# Side-Chain Replacements in a Minibinder Against a DUF1488 Domain-Containing Protein

The starting design was a 92-residue minibinder that lay with its β-strands against a DUF1488 domain-containing protein from unclassified Tardiphaga. The target sequence may represent a single domain of that protein.

Target sequence: MWKWTIKFDKAFEIPTYRVKANGLIVGTIRKLGTEWSWEVAFPGQTMPDECRGTRPTRDECQEAIRETVQALTKGMSRDEAIGMIVSGIYLT

Starting design: NNEEVIIVVPLDEGADEKTAKKIISEAMEYADEGENVEITVYLKTPDKEKAEKFFNYLIDEATKRAKKGQSVEYEKEFFKDAGVLTITIKNN

Predicted starting complex, target first:
């Protein structure tokens, strides 16, 4: 089971939040006017279009990120999933 | 609170002491301006001993550079093919 947290990233002018799974940064949420964008982005990797979108609320963006990470890691052991997140070899 | 400048650094086995000093120097530029800073370093290596030596160097550099009123906290975690270090620098 993944432990999910969210942190505000002050480095950006647009309100930006980092989403963590077990302390690993796996996604980003940004406020775009009245909507929120979400993205699953593993560090140093380019992600396919299915790993991003928009939702009306920040909470819905968190859900989208969680569902996407869970889909990407389906059937993997925890060690395999973490290896994919930090290495990026399996997502190109 | 959860308001921090967040720096994400994916590294491979070639990371060295010069890289560590550069990472900490960049983080301290934000911290010296009064920001709270979180540094997350992902080191792609199966070699836990090498990863821990590098992380300890990073922690030591951050601790040496911290000024009065700044605190440094860290968390290390090691996986089969990677290590993850989070350093948090707070202004009190």
């Amino acid at each position: 089971m993944w432990k999910w947290t969210i942190k505000f990233d002050k480095a950006f002018e647009i309100p930006t939040y980092r989403v963590k799974a077990n302390g690993l940064i796996v996604g980003t949420i940004r406020k775009l006017g009245t909507e929120w964008s979400w993205e699953v982005a593993f560090p140093g990797q380019t992600m396919p279009d299915e790993c991003r979108g928009t939702r009306p609320t920040r909470d819905e963006c968190q859900e989208a990120i969680r569902e996407t990470v869970q889909a990407l890691t389906k059937g993997m052991s925890r060690d395999e999933a973490i290896g994919m997140i930090v290495s990026g070899i399996y997502l190109t | 609170n959860n308001e921090e400048v967040i720096i994400v650094v994916p590294l491979d086995e070639g990371a060295d002491e010069k890289t560590a000093k550069k990472i900490i120097s960049e983080a301290m530029e934000y911290a010296d301006e009064g920001e709270n800073v979180e540094i997350t370093v992902y080191l792609k290596t199966p070699d836990k001993e090498k990863a821990e030596k590098f992380f300890n160097y990073l922690i030591d550099e951050a601790t040496k550079r911290a000024k009065k009123g700044q605190s440094v906290e860290y968390e290390k975690e090691f996986f089969k093919d990677a290590g993850v270090l989070t350093i948090t620098i707070k202004n009190n």

All structures and effects on binding described here were computed, and are plausible estimates rather than measurements.

The binder's first strand ran along target residues K7 to K10, making backbone hydrogen bonds through E4 and I6, and continued to the target's P43–G44 loop. Binder E4, E35 and E38 formed salt bridges with target lysines. From the second strand, Y42 and K44 hydrogen-bonded to the backbone of target I25 and S87, respectively, while F79, A82 and V84 rested on a nonpolar patch comprising target L24, I82 and V86. Each trial modified the best design so far, termed the incumbent, and was compared with it.

## 1. N2D/I6R/Y42F

The first trial tested N2D/I6R/Y42F, and the predicted verdict was a loss. Binder N2 had only grazed target K7 and F8, whereas I6 had packed against K7, D9 and R18, and Y42 had bonded to the I25 backbone. The variant could not be placed reliably. An arginine among basic residues or the missing tyrosine hydroxyl could have been responsible, but the effects were inseparable.

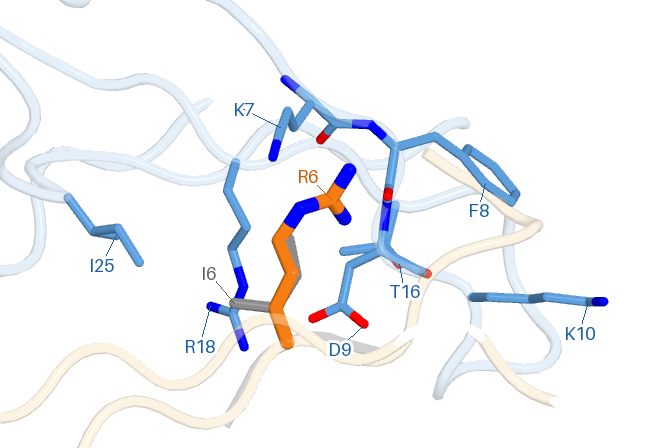
I6R near target K7, D9 and R18, with the variant laid onto the incumbent's pose (old side chain gray, new side chain orange, target residues blue). Throughout, dashed lines are the polar contacts of just the one model drawn; the description keeps to bonds found in a majority of the models.

## 2. E4K

With E4K applied, predicted binding was reduced. The glutamate, on the binder's first strand, had formed a salt bridge with target K7. No dependable pose emerged for the variant, but lysine would presumably have turned that attraction into repulsion.

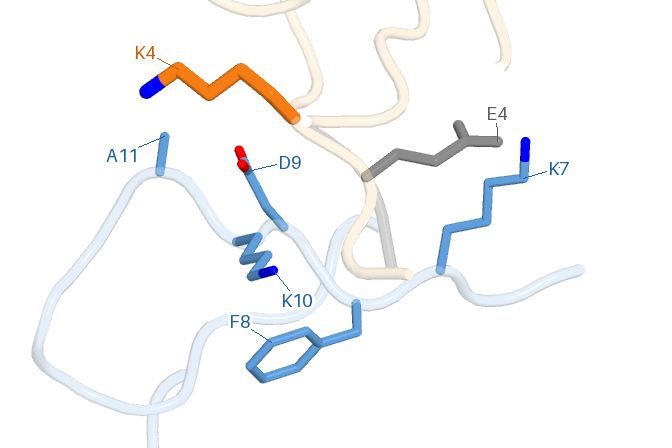
E4K near target K7, F8 and K10, with the variant laid onto the incumbent's pose.

## 3. E35R

E35R weakened the computed affinity. From a binder loop, E35 had packed against target K10 and paired with its charge. The variant's placement was uncertain, although the result was consistent with losing an acidic partner for K10 and putting a positive charge in its place.

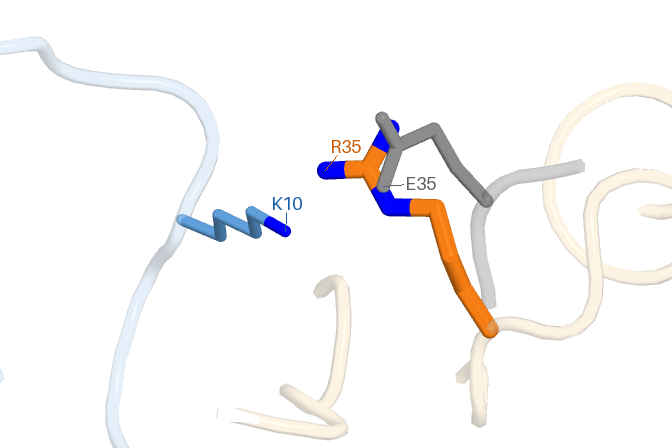
E35R beside target K10.

## 4. F79R

After F79R, the modelled affinity was lower. The phenylalanine, on the binder's third strand, had rested on I82 in a target helix. The variant had no well-defined pose; a charged guanidinium group was probably a poor substitute for an aromatic ring on this nonpolar surface.

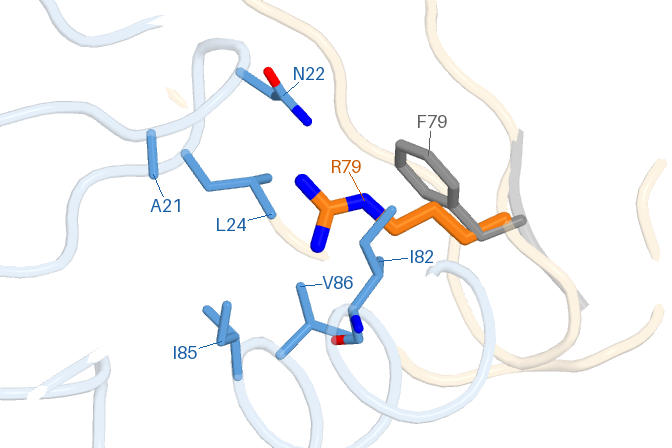
F79R near target L24, I82 and V86, with the variant laid onto the incumbent's pose.

## 5. I6V

I6V was predicted to be a probable impairment. Binder I6 had packed against target K7, D9 and R18 while hydrogen-bonding to D9 through its backbone. Valine retains the β-branching that suits a strand but is a carbon shorter, and may have filled the site less completely. No reliable pose was available to confirm this.

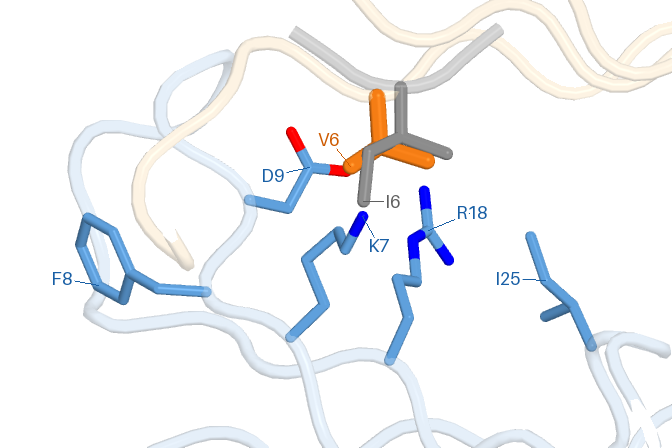
I6V among target K7, D9 and R18.

## 6. E3K/E4D/V84M

Within the binding region, E3K/E4D/V84M had a roughly neutral influence on predicted binding. Binder K3 still lay against target F8, and D4 preserved the K7 salt bridge and the backbone bond to K10. On the fourth strand, M84 touched target L24 but no longer V86, and binder V8 lost its contact with P43. The combination appeared tolerated but was not retained.

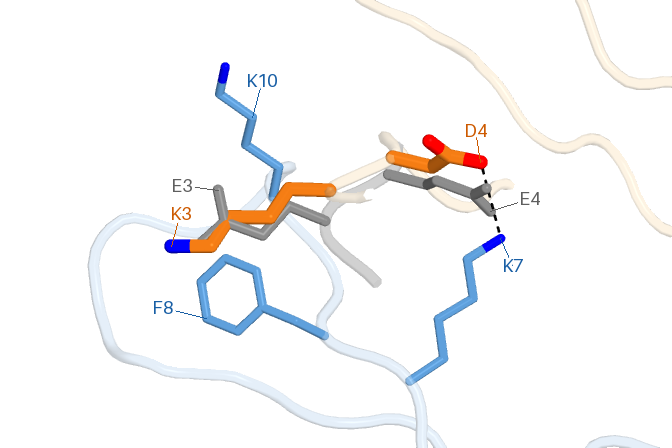
E3K and E4D beside target K7, F8 and K10.

## 7. T40N

For T40N, the computed verdict was a large gain. Threonine, on the binder's second strand, had scarcely reached target I25, whereas asparagine packed against it. The longer reach of the amide may have closed a gap, although this modest change hardly explained the size of the effect. The variant became the incumbent.

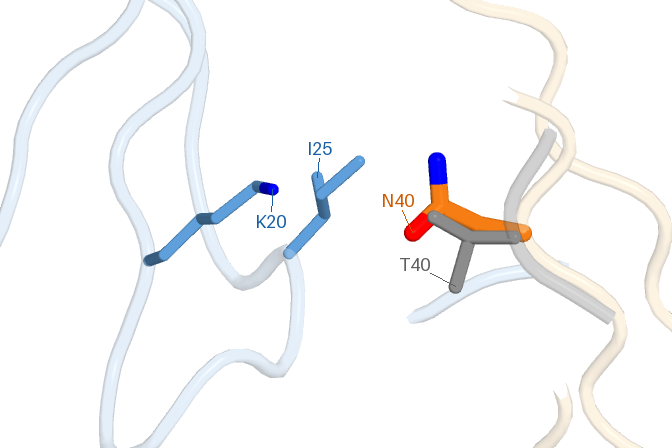
T40N near target K20 and I25.

## 8. P10L

With P10L in place, binding was expected to be weaker. Proline, on the binder's first strand, had covered target P43 and G44, but leucine touched only P43. Binder N2 and E4 gained backbone bonds to F8, while E4 stopped packing against K7 and binder K44 left S87. Leucine may have been too long for the loop and shifted the binder.

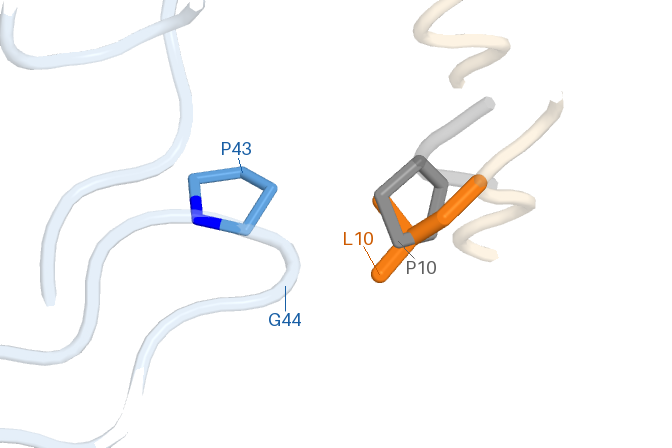
P10L against target P43 and G44.

## 9. N40I/L43R/K44N

N40I/L43R/K44N greatly weakened the predicted affinity. Locally, little changed on the second strand: binder I40 still met target I25, R43 remained at the fringe of V86, and N44 still touched S87. However, binder I6 lost its K7 contact and its backbone bond to D9, and P10 left target P43. The first strand had apparently loosened, though no single replacement could be blamed.

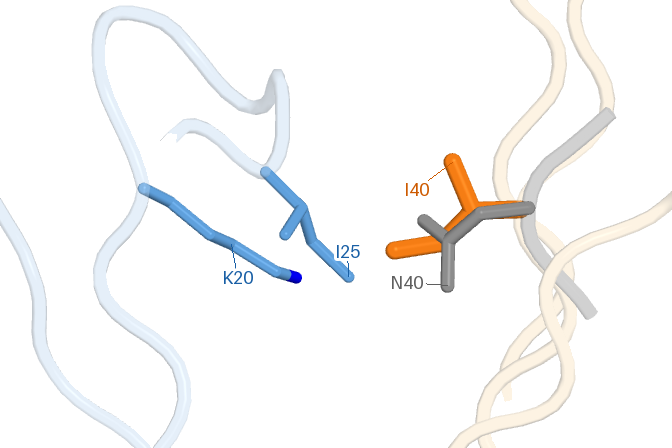
N40I near target K20 and I25.

## 10. E35A

After E35A, the computed affinity was far lower, and the binder's position was unresolved. Alanine could supply neither the salt bridge nor the long side chain that E35 had offered target K10. Because it introduced no positive charge, repulsion alone was unlikely to explain the earlier E35R result; the glutamate itself seemed to matter.

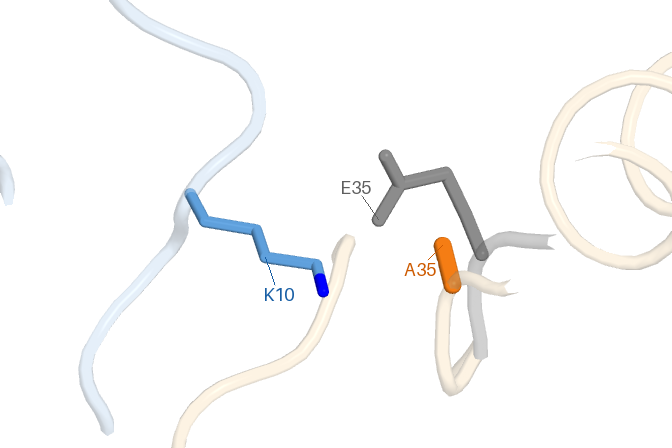
E35A beside target K10.

## 11. Y42H

Y42H was a probable impairment, according to the prediction. In the incumbent, binder Y42 packed against target L24 and P43 and bonded to the I25 backbone. Histidine kept these interactions and added packing against I25 and V86. Binder V8, E38 and N40 also gained contacts, while P10 lost G44. The contacts did not readily explain the decline, though the smaller, more polar ring may have suited this nonpolar site less well.

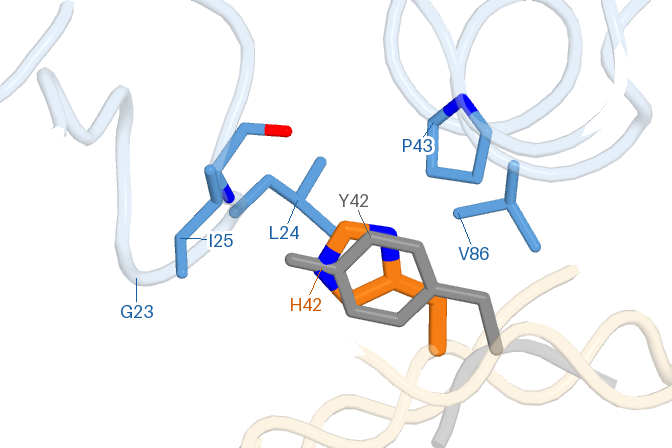
Y42H among target L24, I25, P43 and V86.

## 12. I6L

I6L strongly disfavored binding in the model, and no trustworthy pose was obtained. Leucine matches isoleucine in size but branches farther from the backbone and favors strands less. Together with I6V, this suggested that the site against target K7, D9 and R18 required both the bulk and the shape of isoleucine.

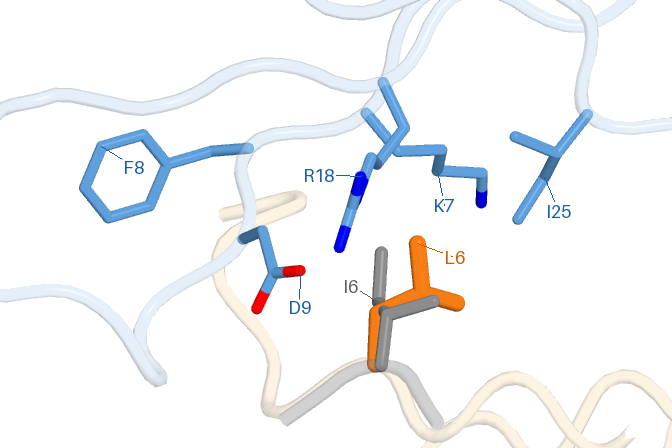
I6L among target K7, D9 and R18.

## 13. P10V/F79Y/D81T

The predicted verdict on P10V/F79Y/D81T was a large gain. Binder V10 covered both target P43 and G44, as proline had and leucine had not. Y79 kept the I82 contact and extended to V86. In a binder loop, D81 had made no lasting contact, whereas T81 hydrogen-bonded to target S87 and packed against I89, a dual role suited to its hydroxyl and methyl groups. Wider coverage of this region plausibly helped, but the contributions were not isolated. All three replacements entered the incumbent.

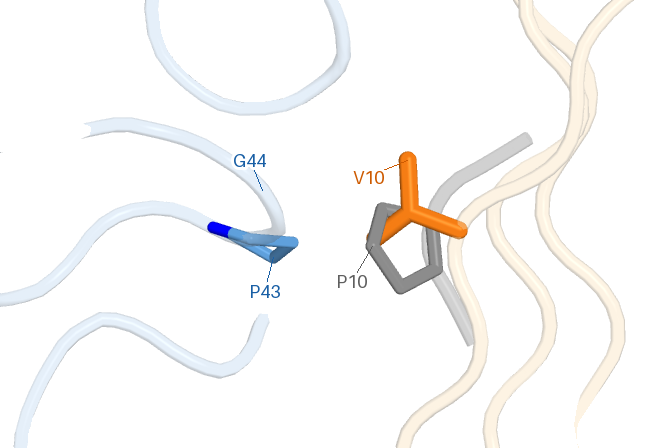
P10V against target P43 and G44.

## 14. E4A

With E4A applied, predicted binding was enhanced. Alanine gave up the salt bridge and packing with target K7, but kept the backbone bond to K10 and added one to F8. Binder N2 also bonded to the F8 backbone, E3 formed a salt bridge with K10, and V5 packed against that lysine. The small side chain apparently allowed closer strand pairing, which outweighed the lost charge pair. E4A was carried forward.

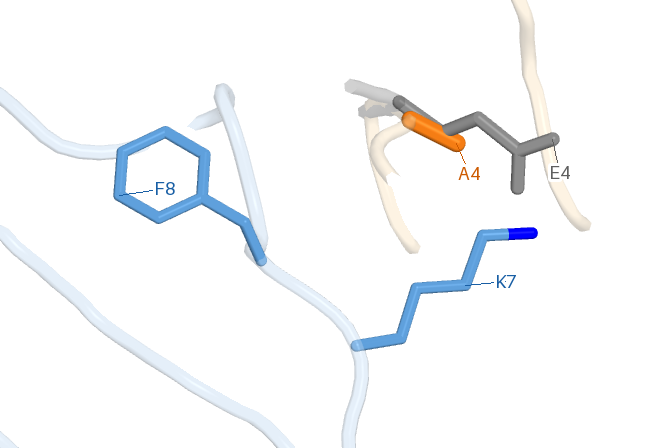
E4A beside target K7 and F8.

## 15. A4K

A4K sharply weakened the modelled affinity. Binder K4 placed a positive charge near target K7 and retained only the backbone bond to K10. The bonds to F8 disappeared, as did the E3 salt bridge and V5 packing with K10. Bulk and repulsion probably undid the closer pairing, in agreement with the earlier E4K result.

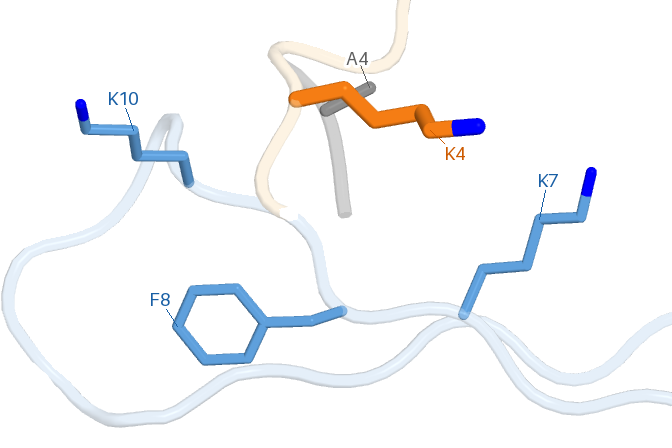
A4K beside target K7, F8 and K10.

## 16. E3W/Y42I/K80Y

After E3W/Y42I/K80Y, the expected affinity was much lower. Binder W3 packed against target F8 and K10 but could not form a salt bridge. I42 retained V86 but lost P43 and the hydrogen bond to I25, while loop position 80 stayed out of steady contact. Binder V10, Y79 and T81 also lost interactions with target G44, V86 and S87, respectively. The damage was widespread and could not be assigned to one replacement.

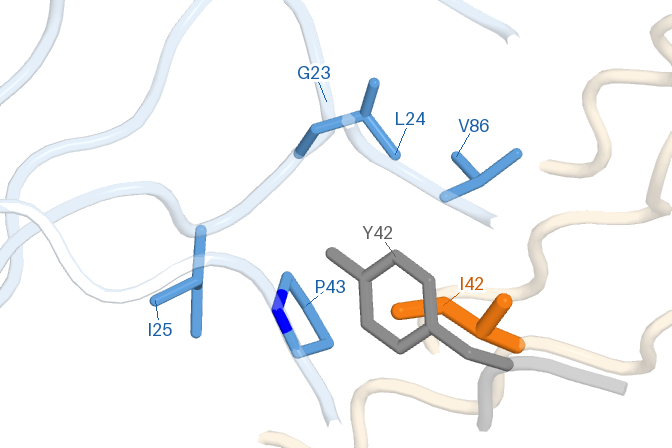
Y42I near target I25, P43 and V86.

## 17. E3N

E3N was predicted to be a probable impairment. Asparagine still packed against target F8 and K10, but the salt bridge was gone, along with the backbone bond from binder N2 to F8. The charge pair may have secured this end of the strand. The combination containing E3K had been tolerated, but in a design that lacked this bridge.

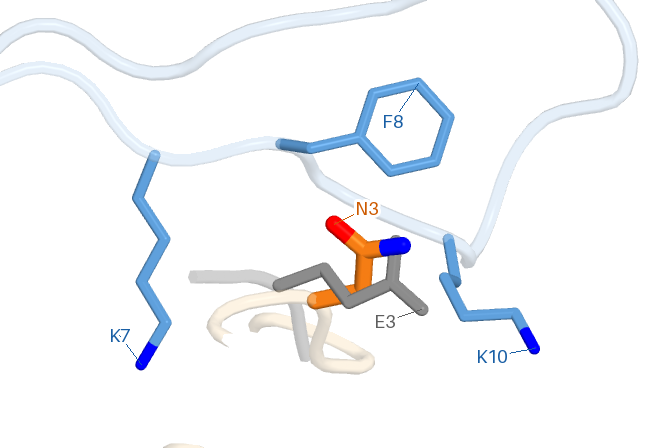
E3N beside target F8 and K10.

## 18. N40D

N40D had an essentially neutral influence on computed binding. Like asparagine, aspartate packed against target I25, and it added a salt bridge with K20; binder V8 also reached I25. The new charge pair may have been offset by the cost of desolvating a carboxylate, or may have added little because binder E38 already paired with K20. The incumbent was kept.

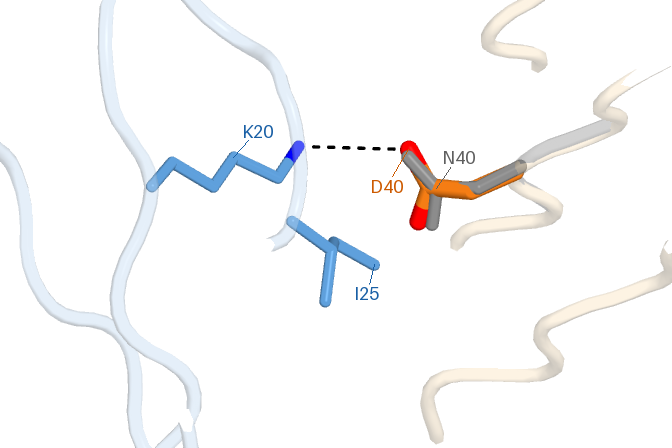
N40D near target K20 and I25.

## The final design and what the target favors

The best design overall was that of trial 14, carrying E4A/P10V/T40N/F79Y/D81T. Its predicted binding was far better than that of the starting design, and its interface was modelled with confidence.

Final design: NNEAVIIVVVLDEGADEKTAKKIISEAMEYADEGENVEINVYLKTPDKEKAEKFFNYLIDEATKRAKKGQSVEYEKEFYKTAGVLTITIKNN

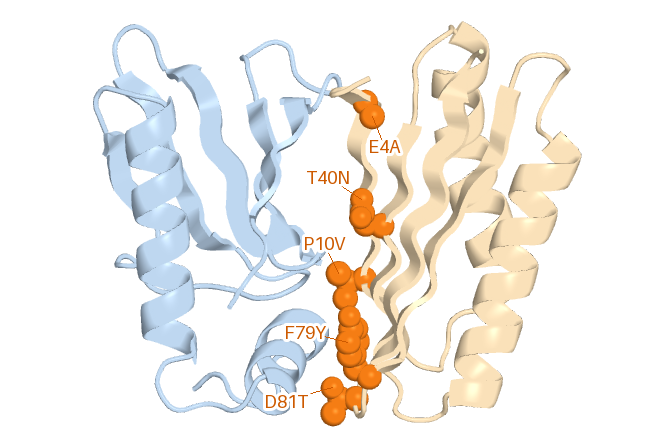
The final complex, with the target pale blue, the binder pale orange and side chains that differ from the start shown as orange spheres.

Along target K7 to K10, the predictions favored close backbone pairing, with alanine at binder position 4 and isoleucine at position 6. They favored glutamate at positions 3 and 35 opposite target K10. Binder E38 paired with K7 and K20, although it was never varied.

Around target I25 and P43, the predictions favored asparagine or aspartate at binder position 40, and at position 42 a tyrosine able both to pack and to bond to the target backbone. Position 10 suited a compact residue, proline or valine, covering P43 and G44. Toward the target's C-terminus, they favored an aromatic ring at position 79 against I82 and V86, and a small polar threonine at 81 against S87 and I89, although V10, Y79 and T81 were only tested together. Binder A82 and V84 completed the nonpolar contact with V86.

The predictions argued against positive charge at binder positions 4, 35 and 79, removal of the acidic partners of target K10, leucine at 10, histidine at 42, and even conservative replacement of I6.